Client: The target is an MGS-like domain-containing protein from Archaeoglobales, and the binder is a 70-residue minibinder. These are the two starting sequences.

Target: MRALISVSSKESVAEFAAKLEEMGVEIIATEGTASYLESRGVRVKHLSEMTGLRETPELKTLYPAVYEAIFSGEIDMVVVDLYPFEDMPCVENIDVGGVSLLRAASKNYRQVMAISTPEQYEEVVENLVNGVTEEFRLKLACEAFERIARYDMAIARWFCSLCSSL
Starting binder: SRRERIRRLLLSPAPGDSDSIEARDLRRQRSAAASRALELLDSGDDSPRAREIIELSAKIVRNVNAKLAQ

Co-folded model of the target and the binder:
């Protein structure tokens, strides 16, 4: 089993990744997440090792090989968080890559867990202990799309507020 | 011994003959847990942490076997 991890909030992700590793899950992560997890003693494969390409801020997870692995079920879970847009509204904080990963994982929910918040980590661990089911993956896909909808609505409200102030 | 019983469990074939996506996914979960525990058993690591991981893996394999058998 393989997990792709790319998160902004680092605090609880090391404990979660360590637990996944104990259960035999291989961890693949983006550069910033990989460096953090390594500093916490977690064995991690860098995403660049999978893609053969260096990460850039524009193209972190937007590589065909990543989506091919998600759609084939070669990646069994995707772990992303969405930083609250309203905390720092600006164009630079619009998350494209993380949203796209959650959408792709949810589109293949029959094979892939779409983990969208640290609040889900404990439940994911519990379900891995009991055997993850299609029903649980569907629940995660539902929650991921609800979070994306709220995230996109916050961005839309911000853009529209800029229009009103012209 | 307990370690011998766990090793026998981990090396046993998964129950059931379903070729559904869910059954294949459960077998992947089972295989990941089993491989981690067999690595520790084969190395002879008898540390408290290794014993905890081996027991966790045995629990996962038993729980997944129960789902595959239905």
């Amino acid at each position: 089993m393989r997990a792709l991890i790319s998160v902004s909030s680092k605090e609880s992700v090391a404990e979660f990744a360590a637990k996944l590793e104990e259960m035999g899950v291989e961890i693949i992560a983006t550069e910033g997440t990989a460096s953090y997890l390594e500093s916490r003693g977690v064995r991690v494969k860098h995403l660049s090792e999978m893609t053969g390409l260096r990460e850039t801020p524009e193209l972190k997870t937007l590589y065909p090989a990543v989506y091919e692995a998600i759609f084939s079920g070669e990646i069994d879970m995707v772990v992303v968080d969405l930083y609250p847009f309203e905390d720092m509204p600006c164009v630079e904080n619009i998350d494209v890559g993380g949203v796209s990963l959650l959408r792709a994982a949810s589109k293949n929910y029959r094979q892939v867990m779409a983990i969208s918040t640290p609040e889900q980590y404990e439940e994911v661990v519990e379900n891995l202990v009991n055997g993850v089911t299609e029903e649980f993956r569907l629940k995660l896909a539902c929650e991921a799309f609800e979070r994306i909808a709220r995230y996109d609505m916050a961005i839309a409200r911000w853009f529209c507020s800029l229009c009103s102030s012209l | 011994s307990r370690r011998e019983r766990i090793r026998r469990l981990l090396l046993s074939p998964a129950p059931g003959d379903s070729d559904s996506i869910e059954a294949r996914d459960l077998r992947r979960q089972r295989s990941a847990a089993a491989s981690r525990a067999l690595e520790l058993l084969d190395s002879g690591d008898d540390s408290p942490r290794a014993r905890e991981i081996i027991e966790l893996s045995a629990k996962i394999v038993r729980n997944v076997n129960a789902k595959l058998a239905q």

What is this protein, and where does the binder sit on it?

Consultant: The MGS-like domain is named after methylglyoxal synthase, and the sequence here may be one domain of a larger protein. The site combines helix and loop surface. One helix offers Lys19, Glu21, Glu22 and Met23, with Gly24 just beyond it. Leu128, Val129 and Asn130 lead into a loop, Gly131 to Thr133, followed by Glu134 and Arg137. Met1, Arg43, Asp76, Arg110 and Gln111 lie in other loops. So there are greasy patches, exposed backbone and charges of both signs. The binder meets all this with its helices 2 and 3. Everything said here about structure or binding comes from computer models, and no experiment stands behind it.

Client: Take the binder's Gln29, on helix 2. It lies against the target's Met1 and Val132 and hydrogen-bonds to the backbone of Val132. What does Gln29→Ala do?

Consultant: It is predicted to impair binding severely, so the starting design remains the current lead. Alanine has no polar group to replace that hydrogen bond, and the model no longer settles on a clear placement for the binder. The likely reason is the loss of the side chain's polar end.

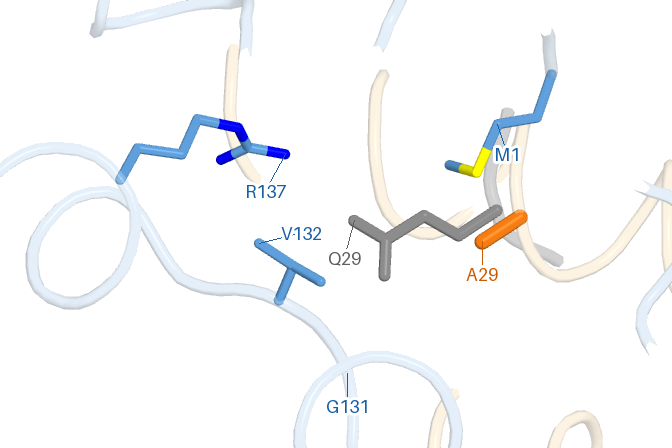
Gln29→Ala, with the old side chain in gray, the new one in orange and the target's Met1, Gly131, Val132 and Arg137 in blue. Here and below, any dashes link polar atoms that lie close in one sampled model; the discussion ignores those that don't recur across predictions.

Client: The next step combines Arg28→Lys/Ile60→Thr/Val64→Thr. Arg28 forms a salt bridge with the target's Asp76, Ile60 on helix 3 covers Met23 and Val129, and Val64 only grazes Gly131.

Consultant: The trio is predicted to bind far worse, and the current lead stands. No reliable set of new contacts emerges. Lysine keeps the positive charge, while threonine is a less greasy partner for Met23 and Val129, so position 60 is a plausible weak point. The three mutations came together, though, and the blame can't be divided.

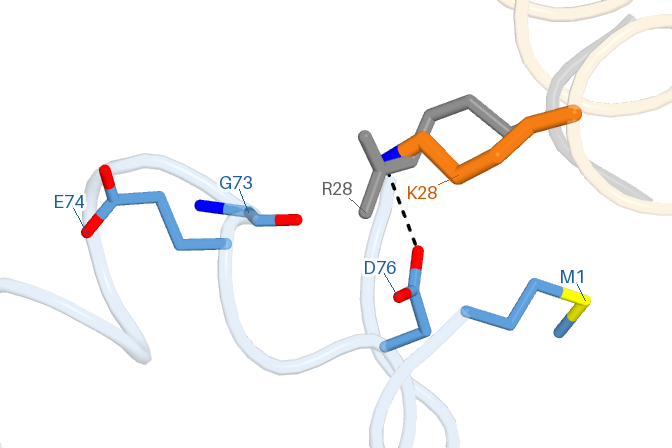
Arg28→Lys, with the target's Met1, Gly73, Glu74 and Asp76.

Client: Back to position 29, this time with Gln29→Asn. The amide group stays, on a side chain one carbon shorter.

Consultant: This mutation is predicted to improve binding, and it becomes the current lead. Asn29 still rests against the target's Met1, but its hydrogen bond now goes to the backbone of Leu128 instead of Val132. The binder's Ala32 loses its contact with Met1 along the way. Set beside the alanine result, this suggests that position 29 needs a polar amide, and that the shorter one suits the site.

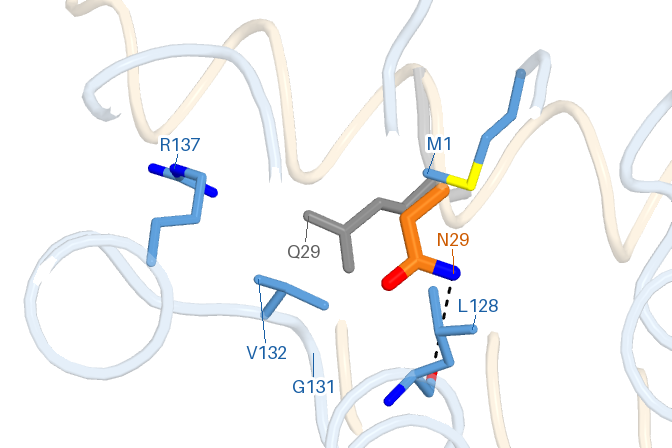
Gln29→Asn, with the target's Met1, Leu128, Gly131, Val132 and Arg137.

Client: Now Glu22→Ile/Leu26→Arg/Arg36→Leu, all on helix 2. Glu22 skims the target around Val132 to Arg137, Leu26 covers Gly131, and Arg36 lies on Gly24 with the target's Arg43 nearby.

Consultant: Binding is predicted to be far worse, and the Asn29 design stays in front. The step trades charged side chains for greasy ones at two positions and does the reverse at the third. An arginine in place of Leu26 may be costly where a greasy side chain had been covering the loop, but nothing here isolates it from the other two.

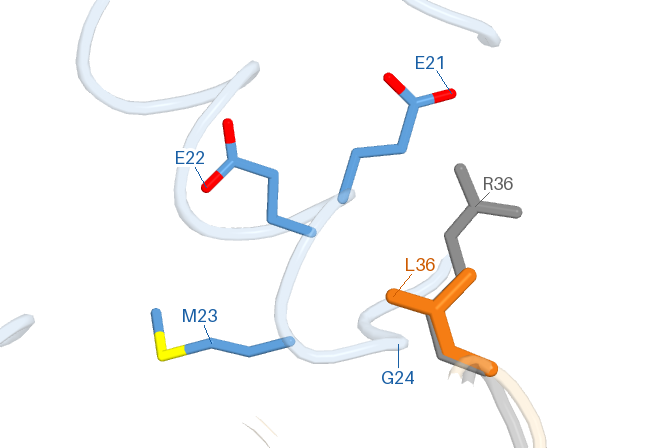
Arg36→Leu laid onto the earlier design's pose, with the target's Glu21, Glu22, Met23 and Gly24.

Client: What about Asp25→Glu/Ala33→Ile/Lys59→Arg? Asp25 has a salt bridge with the target's Arg137 but also sits near the negative Asp76. Ala33 makes a backbone-to-backbone hydrogen bond with Met23, and Lys59 lies along Val129.

Consultant: The combination is predicted to impair binding severely, so nothing is carried forward. Two of the mutations keep their charge and change only size or shape. Ala33→Ile adds the most bulk, which makes crowding a reasonable suspicion, though not one this step can settle.

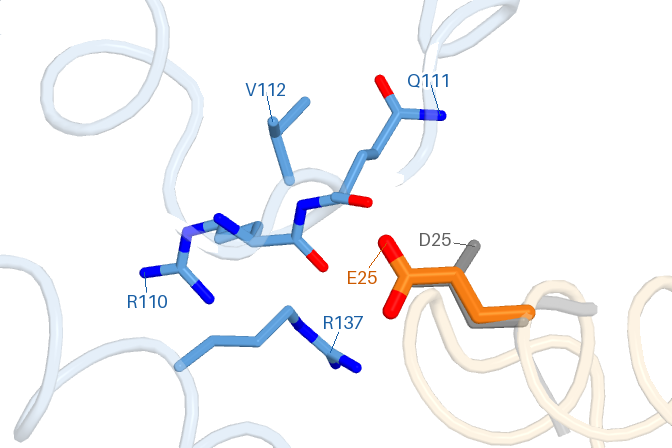
Asp25→Glu laid onto the earlier design's pose, with the target's Arg110, Gln111, Val112 and Arg137.

Client: Then consider Ala33→Val by itself, a smaller enlargement at the same helix 2 position.

Consultant: It too is predicted to bind far worse, and the current lead is unchanged. The backbone hydrogen bond to the target's Met23 can't be confirmed in the variant. Since valine is greasy like alanine but larger, the likely problem is lack of room.

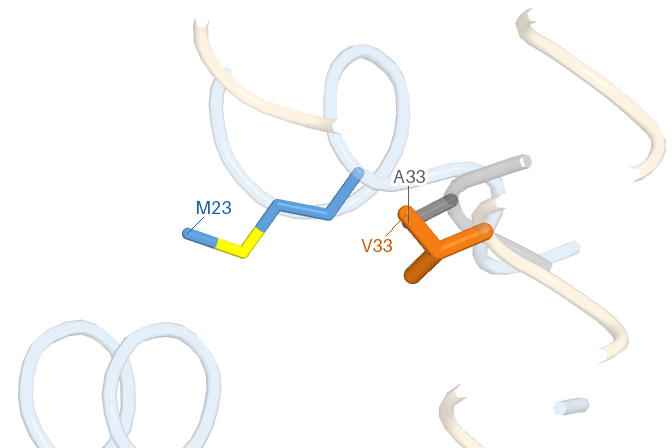
Ala33→Val, with the target's Met23.

Client: The next set is Ile21→Phe/Leu26→Phe/Ile53→Met. Ile21 touches the target's Arg110 and Gln111, Leu26 covers Gly131, and Ile53 on helix 3 lies against Glu22.

Consultant: These mutations are predicted to make binding much worse, and the lead holds. All three replacements are greasy, so greasiness alone is evidently not enough. The two phenylalanines are bulkier than what they replace and may not fit, but the step doesn't show which mutation does the harm.

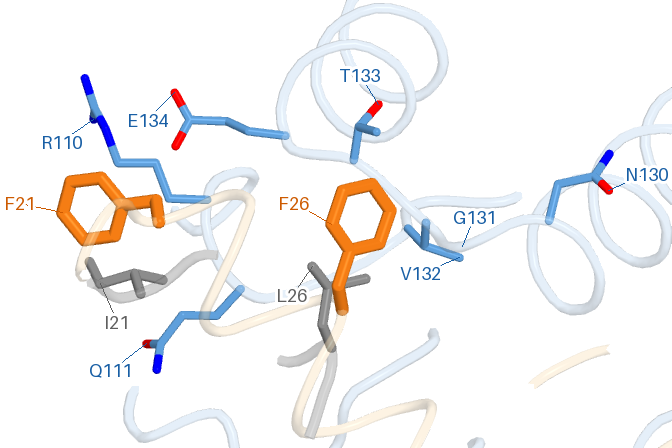
Leu26→Phe and Ile21→Phe, with the target's Arg110, Gln111, Asn130, Gly131, Val132, Thr133 and Glu134.

Client: And Ala32→Ile/Arg49→His/Ser57→Tyr? Ala32 sits on the target's Gly24, Arg49 forms a salt bridge with the target's Glu22, and Ser57 hardly meets that same Glu22.

Consultant: The predicted effect is again a severe loss of binding, with no change of lead. Two small side chains become large ones, and histidine is a less dependable positive charge than arginine opposite a glutamate. Either could matter, and the model gives no trustworthy placement that would separate them.

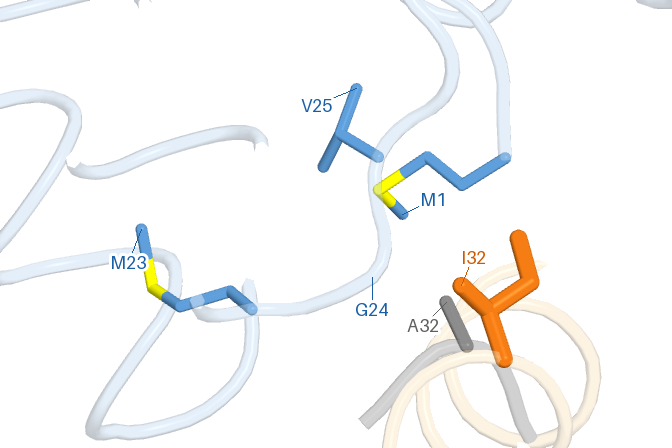
Ala32→Ile laid onto the earlier design's pose, with the target's Met1, Met23, Gly24 and Val25.

Client: Asp25 returns, now as Asp25→Asn alone. The size hardly changes, but the negative charge goes.

Consultant: This version is predicted to bind better and becomes the current lead, keeping Asn29. The salt bridge with the target's Arg137 is gone, yet Asn25 still lies against that residue and gains a hydrogen bond to the backbone of Arg110. Removing a negative charge from the neighborhood of the target's Asp76 probably helps as well.

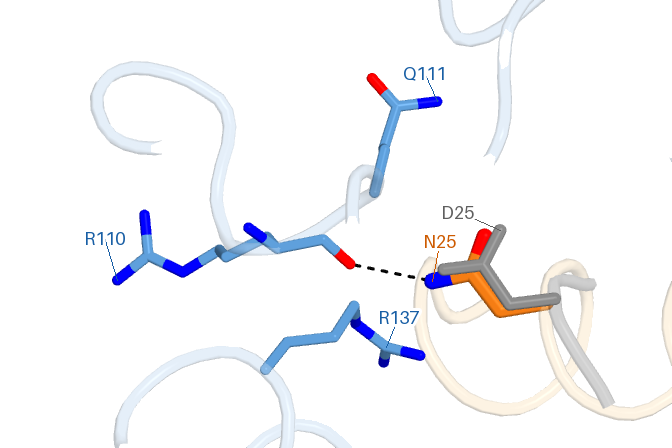
Asp25→Asn, with the target's Arg110, Gln111 and Arg137.

Client: On helix 3, Lys67 rests on the target's Gly131 and Thr133. What follows from Lys67→Glu, which reverses its charge?

Consultant: Binding is predicted to be far worse, and the lead stays as it was. The old contacts include no salt bridge, so they don't explain so large an effect. The change of charge is the obvious suspect, but only that.

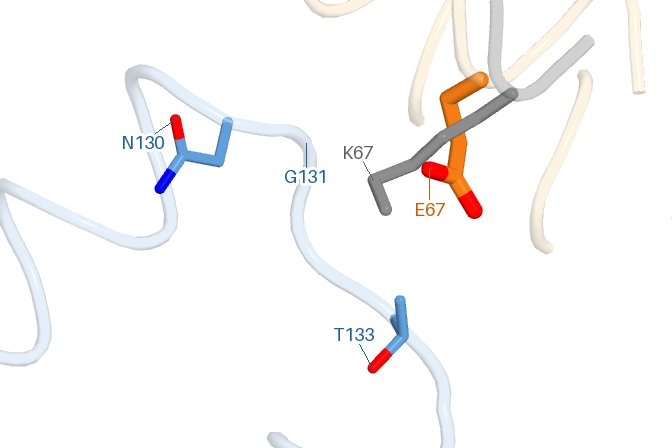
Lys67→Glu, with the target's Asn130, Gly131 and Thr133.

Client: Next is Arg24→Tyr/Lys59→Tyr/Ile60→Phe, three aromatic side chains at once. Arg24 has no lasting contact with the target, Lys59 lies along Val129, and Ile60 covers Met23 and Val129.

Consultant: Together they are predicted to impair binding severely, and none is kept. Aromatic residues often do well at interfaces, but here the larger rings may not fit where Lys59 and Ile60 sat. The step can't say which of the three is responsible.

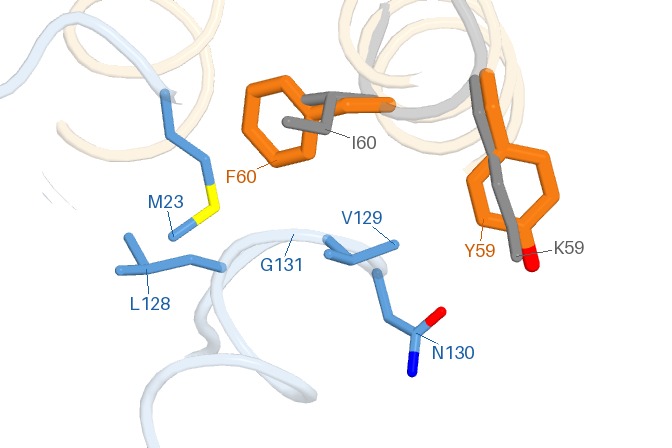
Ile60→Phe and Lys59→Tyr laid onto the earlier design's pose, with the target's Met23, Leu128, Val129, Asn130 and Gly131.

Client: Asn63, also on helix 3, hydrogen-bonds to the backbone of the target's Val129 and lies against Asn130. What of Asn63→Asp?

Consultant: It is predicted to bind far worse, leaving the current lead in place. Aspartate is almost the same size as asparagine, so the added negative charge is the likelier culprit. The neutral amide appears to suit this stretch of backbone.

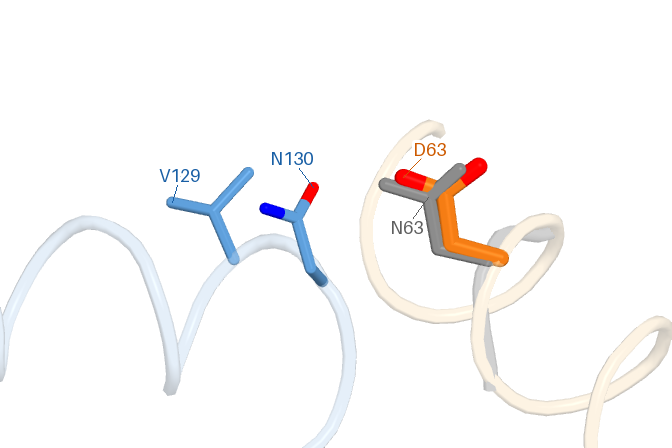
Asn63→Asp laid onto the earlier design's pose, with the target's Val129 and Asn130.

Client: Now Leu10→Val/Glu22→Gln/Ser57→Asn. Leu10 is on helix 1, away from the target. Glu22 just reaches Thr133 and the negative Glu134, and Ser57 just reaches the target's Glu22.

Consultant: The set is predicted to improve binding, and all three mutations join the current lead. Gln22 hydrogen-bonds to the backbone of Val132 and Glu134 and to Arg137, and it lies against Thr133. Asn57 hydrogen-bonds to the backbone of the target's Glu22. Ala33 loses its backbone hydrogen bond to Met23, evidently a tolerable loss in the model. Trading a negative charge near Glu134 for a neutral amide probably helps, but the three are not separated, and Val10 touches nothing on the target.

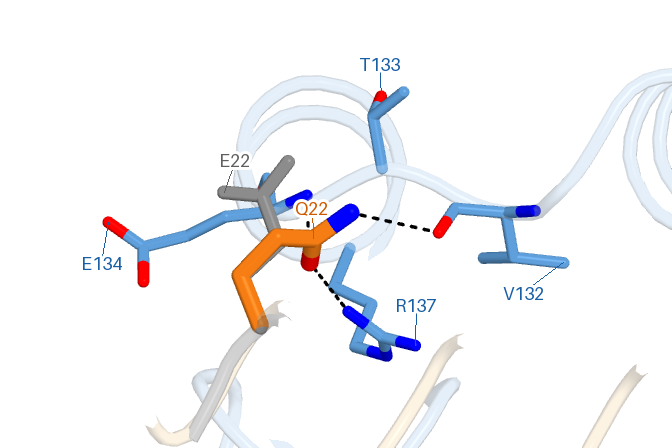
Glu22→Gln, with the target's Val132, Thr133, Glu134 and Arg137.

Client: Position 32 again, as Ala32→Gln alone. This puts a long polar side chain beside the target's Gly24.

Consultant: It is predicted to bind worse, so alanine stays. Gln32 does gain hydrogen bonds to the backbone of Met1 and Gly24. Meanwhile Gln22 loses its bond to Arg137, and Asn29 loses both its contact with Met1 and its bond to Leu128. The longer side chain probably disturbs neighbors that were already well placed.

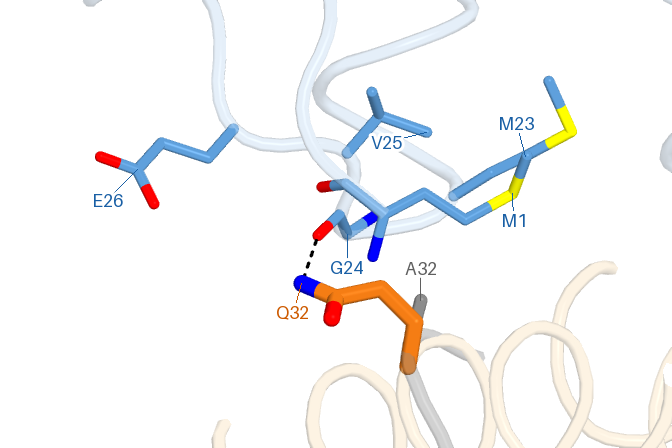
Ala32→Gln, with the target's Met1, Met23, Gly24, Val25 and Glu26.

Client: Glu39, near the end of helix 2, only brushes the target's Arg43. Does reversing its charge with Glu39→Lys matter?

Consultant: Hardly: predicted binding is about the same, and the lead is kept. Lys39 has no lasting contact with the target, and the shifts elsewhere are small. A position this marginal probably has little influence either way.

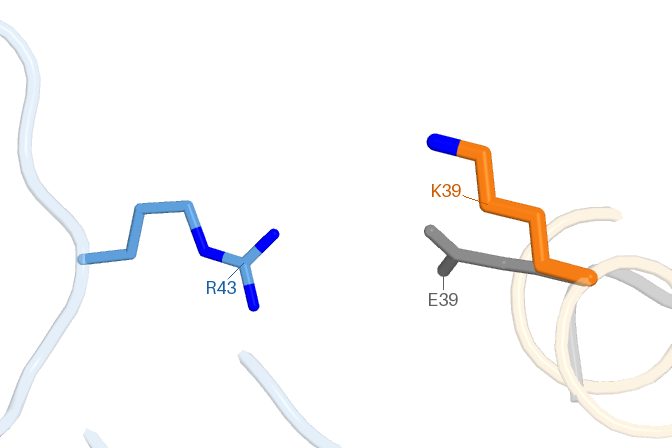
Glu39→Lys, with the target's Arg43.

Client: And Arg36→Ser, which removes a long positive side chain from Gly24 and from the vicinity of the target's Arg43?

Consultant: No real difference is predicted, and Arg36 remains in the lead. Ser36 hydrogen-bonds to the backbone of the target's Glu22, and Ala32 and Ala33 regain contacts with Met1 and Met23. Against that, Leu56 on helix 3 lets go of Met23. Gains and losses seem to cancel.

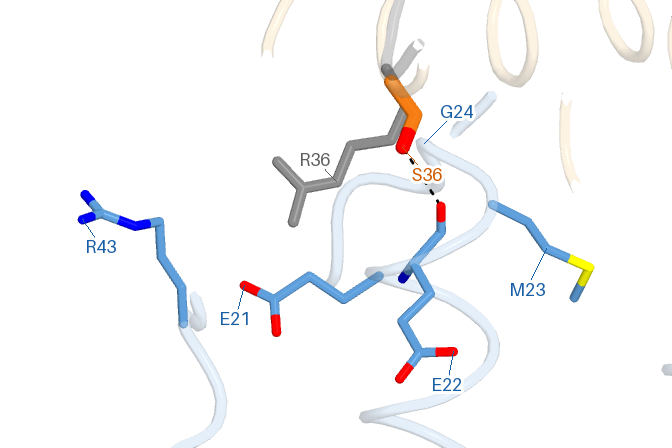
Arg36→Ser, with the target's Glu21, Glu22, Met23, Gly24 and Arg43.

Client: Which design stands as the overall best, then?

Consultant: The one carrying Leu10→Val, Glu22→Gln, Asp25→Asn, Gln29→Asn and Ser57→Asn. It is predicted to bind far better than the starting design, though whether it binds in reality is unknown.

Final binder: SRRERIRRLVLSPAPGDSDSIQARNLRRNRSAAASRALELLDSGDDSPRAREIIELNAKIVRNVNAKLAQ

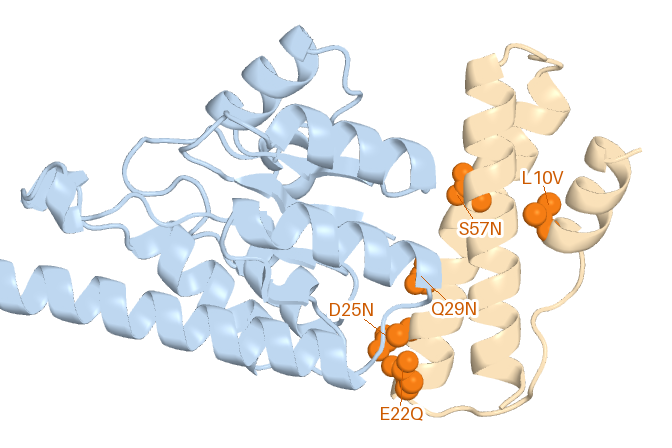
The whole final complex, with the target in pale blue, the binder in pale orange and the side chains that differ from the start as orange spheres.

Client: What does this target want from a binder?

Consultant: The predictions favor neutral amides on helix 2 facing the loops and exposed backbone. Asparagine at 29 and at 25 has the clearest support, since each was tried alone. Glutamine at 22 and asparagine at 57 look promising, but they arrived together. On helix 3, Asn63 should stay neutral and Lys67 should not become glutamate.

Between these, the models favor keeping Leu26, Ile53, Leu56 and Ile60 as the greasy contacts, with Arg28 and Arg49 pairing with the target's Asp76 and Glu22. Changes at most of these positions failed only in combinations, and Leu56 was never changed, so that advice is softer.

Ala33 should stay small, because valine alone is predicted to be very harmful. Ala32 is also best left alone: glutamine there is predicted to bind worse even with new hydrogen bonds. Positions 36 and 39 look more forgiving, at least to the single changes tried.

What to avoid, then, is extra bulk where helix 2 runs close to the target, new negative charge on helix 3, and any new contact that costs the amides theirs.